The face we want to cover is mostly greasy, but not entirely. Helix residues L4, I8, V9 and F88 and loop residues A57 and L59 want nonpolar partners, while N5, Q6, H11 and Q12 sit among them with polar groups to satisfy. A binder has to fill the first kind of surface without stranding the second. The target is a phage envelope protein from *Flavobacterium branchiophilum*, possibly just one domain of it.

Everything said here about structure and binding comes from computer prediction, not from experiment.

Target: MFTLNQIIVAHQEVKSAADFPFLMQNLFNIGVKSFETFVANGQTIYTGVAGFQLKTAPLYEALLVNQTTDSQLFMSKLKDHQQQKTDFPTFCSDCAKTGIAKWEVCLEQWTCTYFDSQGHNVLIENIPN

The binder is an antibody Fv, numbered sequentially along each chain as shown, not by an antibody scheme.

Starting VH and VL: VH: QVQLQQSAAELARPGASVKMSCKASGYTFTNYFMHWVKQRPGQGLEWIGYIILYDGDTEYNQNFKDKTTLTADKSSSTAYMQLNSLTSEDSAVYYCARDDDYGAMGYWGQGTLVTVSA VL: DIVLTQSPASLAVSLGQRATISCRASESVTLIGLILLNWFQQTPGQPPKLLIYGASNLASGVPARFSGSGSGTDFSLNIHPMEEDDTAMYFCQQSKQLPYTFGGGTKLEIK

Predicted complex (target, then binder):
């Protein structure tokens, strides 16, 4: 069972998107199995064994997530973000505008899945380890 | 009931070392961090560092990295801080404190007074 | 290092009135949507006692007359109504990045 302080400490080491594999390993080591980030308010839910969960507070006032998904534009914005051309708030805005409502990182499978506002999988990526 | 019991006051000469203890009870020792905080008379609080009791990893304020060593004994639920190469600037009360949510130091020991005099 | 600047350094408040203590951070203390700014009370000869965590959350056992607010870099601790037992030093503290740092403190006393 992990604590919110352990999650905070894991995030203190992250300075850019390039540090994401270190964050994932640190979260896995403290017992996190997956986490979901919601584009509408930036809230993240961390899930562990036996359904144990911790939630962060909303980061910002709600963004309106487009009900229509533009997958090609989304993939372009995602690539920009992975190349450190956009920060986290900008990426969330890009997600909202292109119809991405949340993403889920699975630390057991090392995948990141992006969902539209209707719950459909738009993109599944394997995360380098 | 969470309690942190610190060791008795230390009187030391310049150049010596002292090692103080912080015995924890009322919770699962290894689930938390133990912080150490310095307070000189009439002055504010200065964070020294912490030890992650789950795995023994430490983080230090750079001002204390060469001055202090943080350790723990899981079997006795006791955290330790050693101060080396003492000077008069090391005369202070030293607190141990357990973390709580948001990285807050929610539970504190009574403090250990260290007095360094010739 | 994040510098926390408290004001005022000393404050005298009449019984039953409002005391307000400010803390300004040299940079944001928000990480992952959490405001990592905490407040402590310290009476002479005692260890610090946690009052407020995460800018606005009351710690266990702390009376509701204490409240915290703020975001970004500007934070306040409010005490209303002021009581005799509130005479103490008050410190803000950030846990957003290493090294953790404290404000310089505010001495609060009954006028």
């Amino acid at each position: 069972m992990f604590t919110l302080n352990q999650i905070i400490v894991a995030h203190q080491e992250v300075k850019s998107a390039a540090d994401f594999p270190f964050l994932m390993q640190n979260l896995f080591n403290i017992g996190v199995k997956s986490f979901e980030t919601f584009v509408a308010n930036g809230q993240t839910i961390y899930t562990g064994v036996a359904g144990f969960q911790l939630k962060t507070a909303p980061l910002y006032e709600a963004l309106l997530v487009n009900q229509t998904t533009d997958s090609q534009l989304f993939m372009s914005k995602l690539k920009d973000h992975q190349q450190q051309k956009t920060d986290f708030p900008t990426f969330c805005s890009d997600c909202a505008k292109t119809g991405i409502a949340k993403w889920e990182v699975c630390l057991e499978q090392w995948t990141c899945t992006y969902f539209d506002s209707q719950g459909h999988n738009v993109l599944i990526e394997n995360i380098p380890n | 009931q969470v309690q942190l019991q610190q060791s008795a006051a230390e009187l030391a000469r310049p150049g010596a070392s002292v090692k103080m203890s912080c015995k924890a009870s009322g919770y699962t020792f290894t689930n938390y961090f133990m912080h150490w905080v310095k307070q000189r008379p009439g002055q504010g609080l200065e964070w020294i560092g912490y030890i992650i009791l789950y795995d023994g990893d430490t983080e230090y304020n750079q001002n204390f990295k060469d001055k202090t060593t943080l350790t723990a004994d899981k079997s006795s639920s006791t955290a330790y801080m050693q101060l080396n190469s003492l000077t008069s600037e090391d005369s202070a009360v030293y607190y141990c404190a357990r973390d709580d949510d948001y990285g807050a130091m929610g539970y504190w020991g009574q403090g250990t007074l260290v007095t360094v005099s010739a | 290092d994040i510098v926390l600047t408290q004001s005022p350094a000393s404050l005298a408040v009449s019984l039953g009135q409002r005391a307000t203590i400010s803390c300004r951070a040299s940079e944001s203390v928000t990480l992952i949507g959490l405001i990592l700014l905490n407040w402590f009370q310290q009476t002479p000869g005692q260890p610090p006692k946690l009052l407020i965590y995460g800018a606005s959350n009351l710690a266990s056992g702390v009376p509701a007359r204490f409240s915290g607010s703020g975001s970004g870099t500007d934070f306040s601790l409010n005490i209303h109504p002021m009581e005799e037992d509130d005479t103490a030093m008050y410190f803000c503290q950030q846990s957003k990045q290493l090294p953790y740092t404290f404000g310089g403190g505010t001495k609060l006393e009954i006028k």

In this first working design, VH F33 packs on V9, Y102 on L4, and D99 hydrogen-bonds to N5. VL L31, I32, L34 and L36 form a nonpolar patch over the helix, while the backbones of S95 and K96 and the side chain of Y100 hydrogen-bond to Q12.

## Step 1: VL I32Q

I32 sits in CDR-L1 and packs on target I8 and H11. The mutation swaps it for a polar glutamine of similar length. Predicted binding is far weaker, and the model no longer settles on a placement it trusts. Probably the amide is a poor trade for nonpolar contact here. The working design stays as it was.

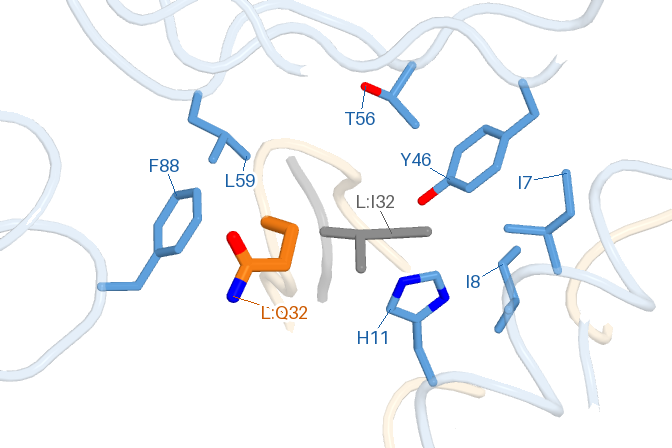
VL I32Q laid onto the earlier design's pose, with the old side chain gray, the new one orange, and target I7, I8, H11, Y46, T56, L59 and F88 blue. These views use one predicted model apiece and draw its polar contacts as dashes; the text follows the consensus of the predictions, so the two can differ.

## Step 2: VH Y102H

Y102, in CDR-H3, packs on target L4. Histidine is smaller and more polar. Predicted binding is essentially unchanged, so the mutation isn't kept. H102 only grazes L4, and VL I32 loses I8, but VH Y32 now packs on T3 and VH F33 on N5 and Q6. The gains may offset the losses.

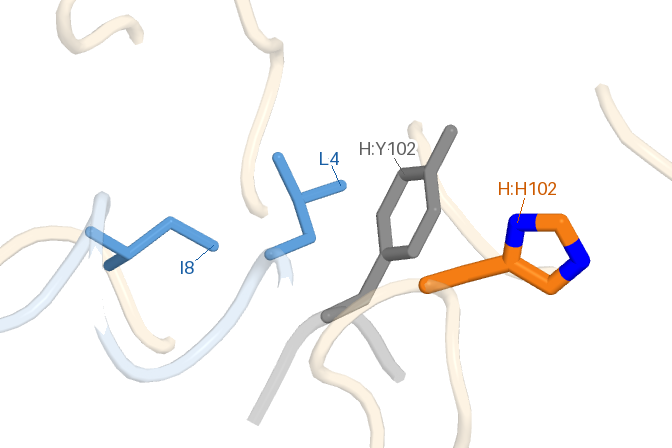
VH Y102H beside target L4 and I8.

## Step 3: VL G33W

G33, in CDR-L1, lightly touches target A57 and L59. Tryptophan puts the largest side chain where there was none. The mutation is expected to hurt badly, with no reliable placement left to inspect. The likely reason is size: the loop already lies close to the target. We keep the glycine.

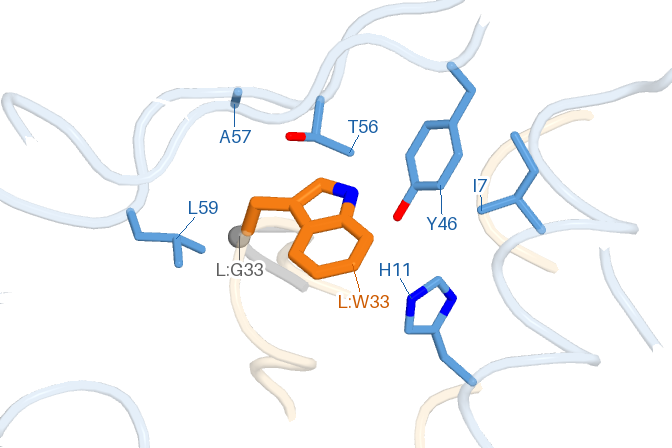
VL G33W laid onto the earlier design's pose, near target I7, H11, Y46, T56, A57 and L59.

## Step 4: VL Q97S

Q97, in CDR-L3, makes only slight contact with target Q12. Serine is shorter but still polar. The prediction hardly moves, and the working design stands. S97 makes the same slight contact, so the side chain's length seems to matter little here.

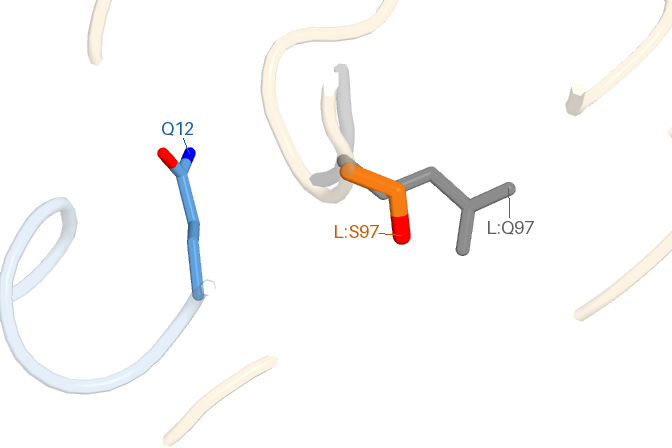
VL Q97S beside target Q12.

## Step 5: VL L34E

L34, in CDR-L1, packs on target L4, I8 and T56. Glutamate brings a negative charge into that nonpolar setting. It is predicted to weaken binding, and the modelled placement is no longer dependable. Burying a charge against leucine and isoleucine is probably the cost. L34 stays.

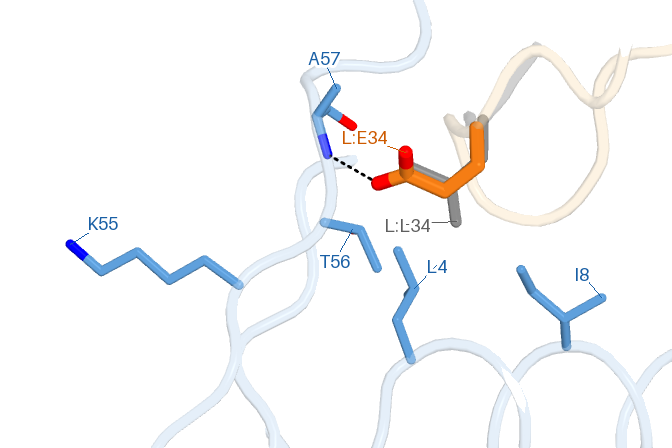
VL L34E with target L4, I8, K55, T56 and A57.

## Step 6: VH D101E / VL I32Y

Two mutations arrive together. VH D101, in CDR-H3, has no steady target contact; glutamate keeps its charge and adds length. VL I32, still packing on I8 and H11, becomes tyrosine. Predicted binding is stronger, and the pair becomes the working design.

E101 only brushes L4, while VL Y32 packs on H11 and F88. Elsewhere, VH Y32 gains T3 and VH F33 gains N5; D99 now packs on N5 instead of hydrogen-bonding to it, and VL L34 loses L4. The new aromatic contact with F88 may help, but the pair doesn't isolate either mutation.

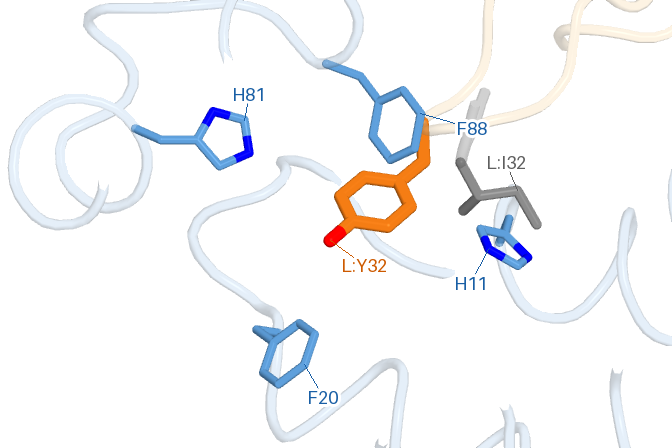
VL I32Y, with the old binder laid onto the new pose, near target H11, F20, H81 and F88.

## Step 7: VH Y50V / VL L31I

VH Y50, in CDR-H2, lightly touches target V9; valine is much smaller. VL L31, in CDR-L1, packs on H11 and Q12; isoleucine is equally greasy but branched differently. Together they are expected to hurt severely, and no trustworthy placement remains. Lost reach at position 50 or altered shape at 31 could be responsible; we can't say which. Neither is carried forward.

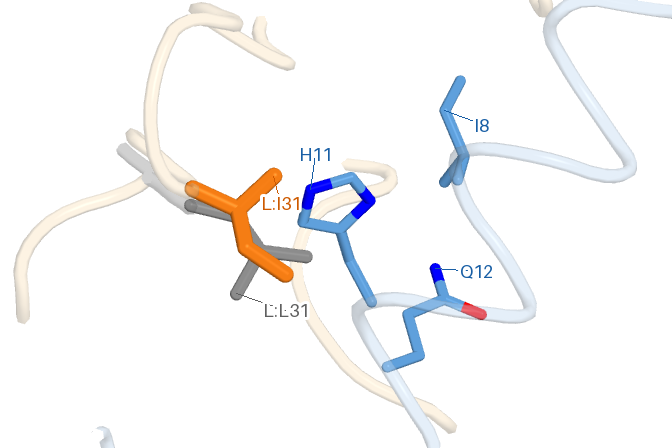
VL L31I with target I8, H11 and Q12.

## Step 8: VH Y50W

The same VH Y50, with its light touch on V9, now becomes tryptophan. This is predicted to strengthen binding, and W50 joins the working design. It packs fully on V9, probably because its larger aromatic surface covers more of the valine. VL Y32 also gains L23 and VL L34 gains H11, while VH F33 gives up N5.

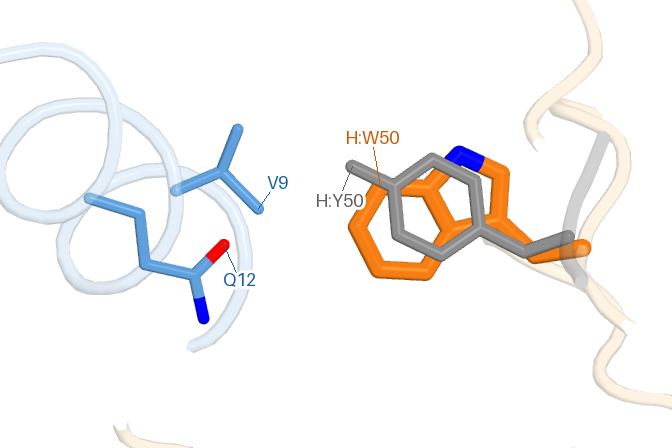
VH Y50W with target V9 and Q12.

## Step 9: VL S95R / VL L98N

Both residues sit in CDR-L3. S95 hydrogen-bonds to target Q12 through its backbone, and L98 touches Q12 lightly. Arginine is long and charged; asparagine is polar. Predicted binding is much weaker, and the working design is unchanged.

R95 does find partners, hydrogen-bonding to N5 and packing on I8, and VH D99 regains its hydrogen bond to N5. But N98 has no steady contact, and the whole pose shifts: W50 loses V9, L31 loses Q12 and L34 loses I8. Arginine's bulk may force that shift, though the pair leaves this open.

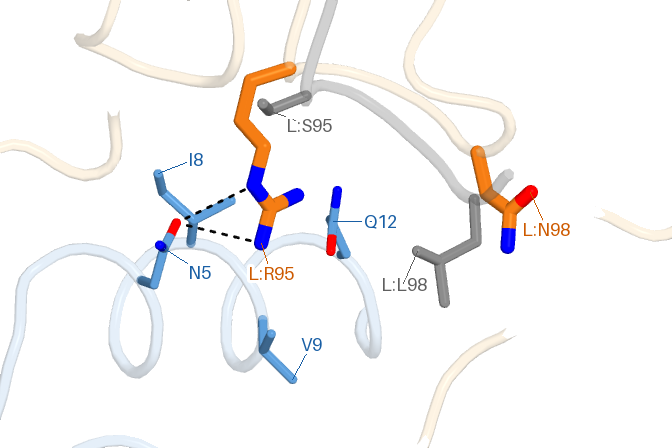
VL S95R and L98N with target N5, I8, V9 and Q12.

## Step 10: VL L34Y / VL N57V

L34 now packs on target I8 and H11. N57, in CDR-L2, packs on the target's A57. Tyrosine is bulkier and carries a hydroxyl; valine is nonpolar. The pair is expected to hurt greatly, without a convincing placement. Tyrosine may simply be too large for this spot, but N57V could share the blame. Both are dropped.

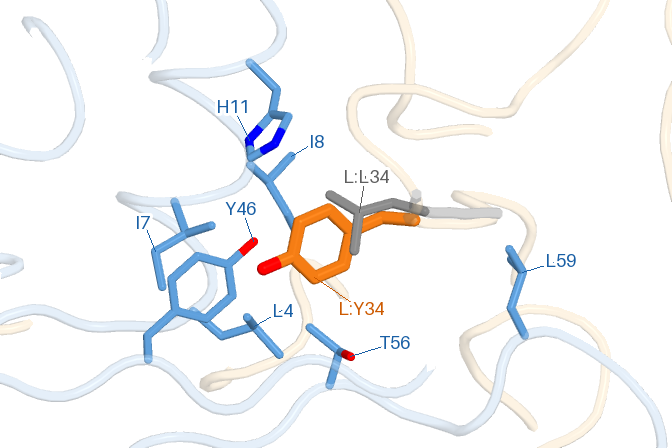
VL L34Y laid onto the earlier design's pose, near target L4, I7, I8, H11, Y46, T56 and L59.

## Step 11: VL G33S / VL Y100F

G33 lightly touches target L59 and F88, and serine adds a small polar side chain. Y100, in CDR-L3, hydrogen-bonds to Q12; phenylalanine keeps the ring but drops the hydroxyl. Predicted binding falls sharply, and the model can't place the variant with confidence. F100 can't make the tyrosine's side-chain hydrogen bond, which may explain part of the loss; the share due to G33S is unknown. Both original residues stay.

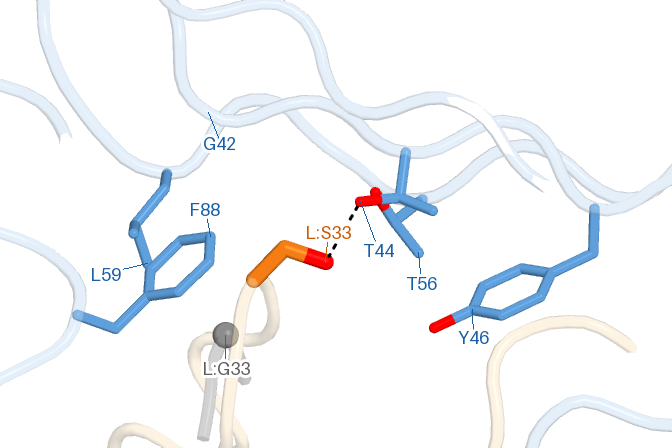
VL G33S with target G42, T44, Y46, T56, L59 and F88.

## Step 12: VH F33L / VH W50Y

F33 and W50 both pack on target V9. Leucine removes an aromatic ring, and tyrosine restores the earlier residue at 50. Together they are predicted to weaken binding a great deal, so the working design holds.

Y50 still packs on V9, but L33 packs on N5 instead. On the VL side, Y32 loses L23, and L34 loses both I8 and H11. Reduced aromatic surface is a plausible cause. W50Y alone reverses step 8, so it likely contributes, but F33L isn't isolated.

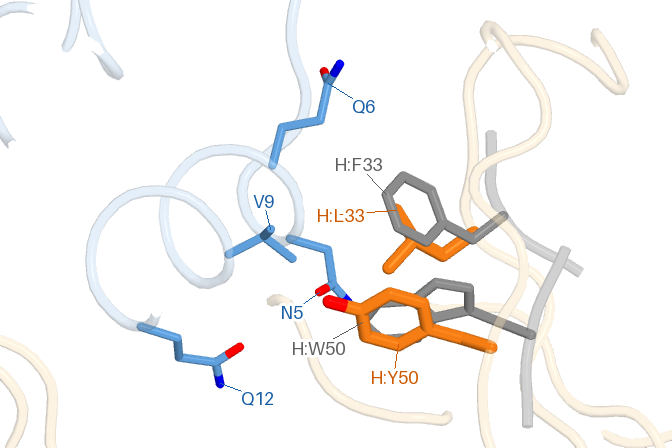
VH F33L and W50Y with target N5, Q6, V9 and Q12.

## Step 13: VL L34M / VL L98K

L34 packs on target I8 and H11, and L98 lightly touches Q12. Methionine stays nonpolar but is longer and more flexible; lysine adds a positive charge. Predicted binding is stronger, and both mutations enter the working design.

M34 keeps I8 and H11 and adds T56, while K98 still only skims Q12. VH F33 gains N5 and Q6; VL Y32 loses L23 and N57 loses A57. Methionine's reach may be the useful part, though the pair doesn't prove it.

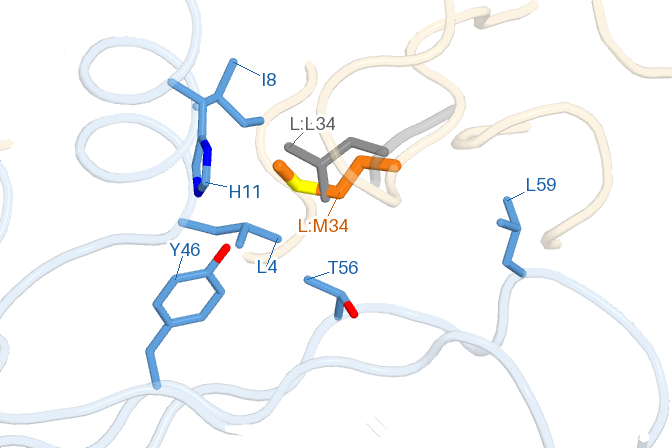
VL L34M with target L4, I8, H11, Y46, T56 and L59.

## Step 14: VL Y32K

Y32 now packs on target H11, F35 and F88 and hydrogen-bonds to T37 and W103. Lysine is long and charged, with no ring. It is expected to hurt, and tyrosine stays. K32 packs only on H11, and M34 loses its own contact there. A lysine probably can't replace the tyrosine's aromatic surface.

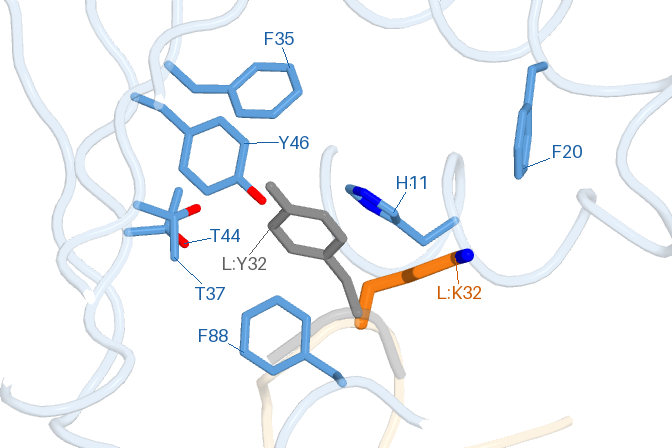
VL Y32K with target H11, F20, F35, T37, T44, Y46 and F88.

## The design we end with

The best design is the one from step 13, carrying VH Y50W and D101E and VL I32Y, L34M and L98K. Its predicted binding is far stronger than the starting design's.

Final VH and VL: VH: QVQLQQSAAELARPGASVKMSCKASGYTFTNYFMHWVKQRPGQGLEWIGWIILYDGDTEYNQNFKDKTTLTADKSSSTAYMQLNSLTSEDSAVYYCARDDEYGAMGYWGQGTLVTVSA VL: DIVLTQSPASLAVSLGQRATISCRASESVTLYGMILLNWFQQTPGQPPKLLIYGASNLASGVPARFSGSGSGTDFSLNIHPMEEDDTAMYFCQQSKQKPYTFGGGTKLEIK

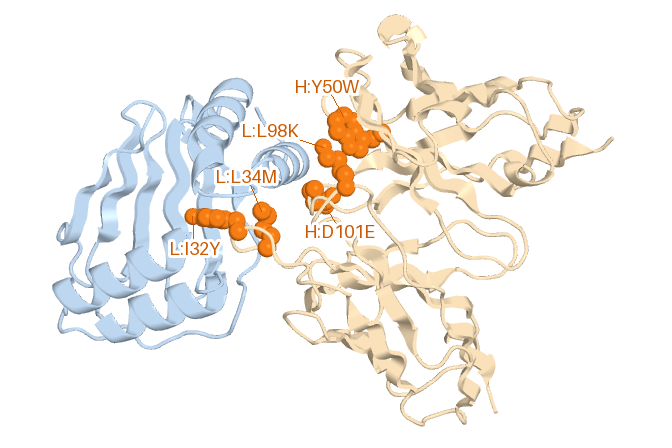
The whole final complex, target pale blue and binder pale orange, with side chains that differ from the start as orange spheres.

## What this target wants

The predictions favor a nonpolar core from CDR-L1. Position 34 favors a flexible, greasy side chain such as methionine; glutamate fares worse, and tyrosine failed in a pair. Position 32 favors tyrosine, which can pack on H11, F35 and F88 while hydrogen-bonding to T37 and W103; glutamine and lysine both fare worse. Leave G33 alone: tryptophan is strongly disfavored, and serine failed alongside another mutation. L31 is best kept, though its one test was also paired.

On VH, aromatic residues at 33 and 50 suit the surface around V9. Tryptophan at 50 has direct support, although its contact isn't among the main ones in the final model; the case for F33 is less certain.

Around Q12, keep the S95 backbone hydrogen bond and the Y100 side-chain one, remembering that both were tested only in pairs. Position 97 is tolerant, and so is VH 102. Above all, avoid placing charge or extra bulk against the greasy helix face without a partner waiting for it.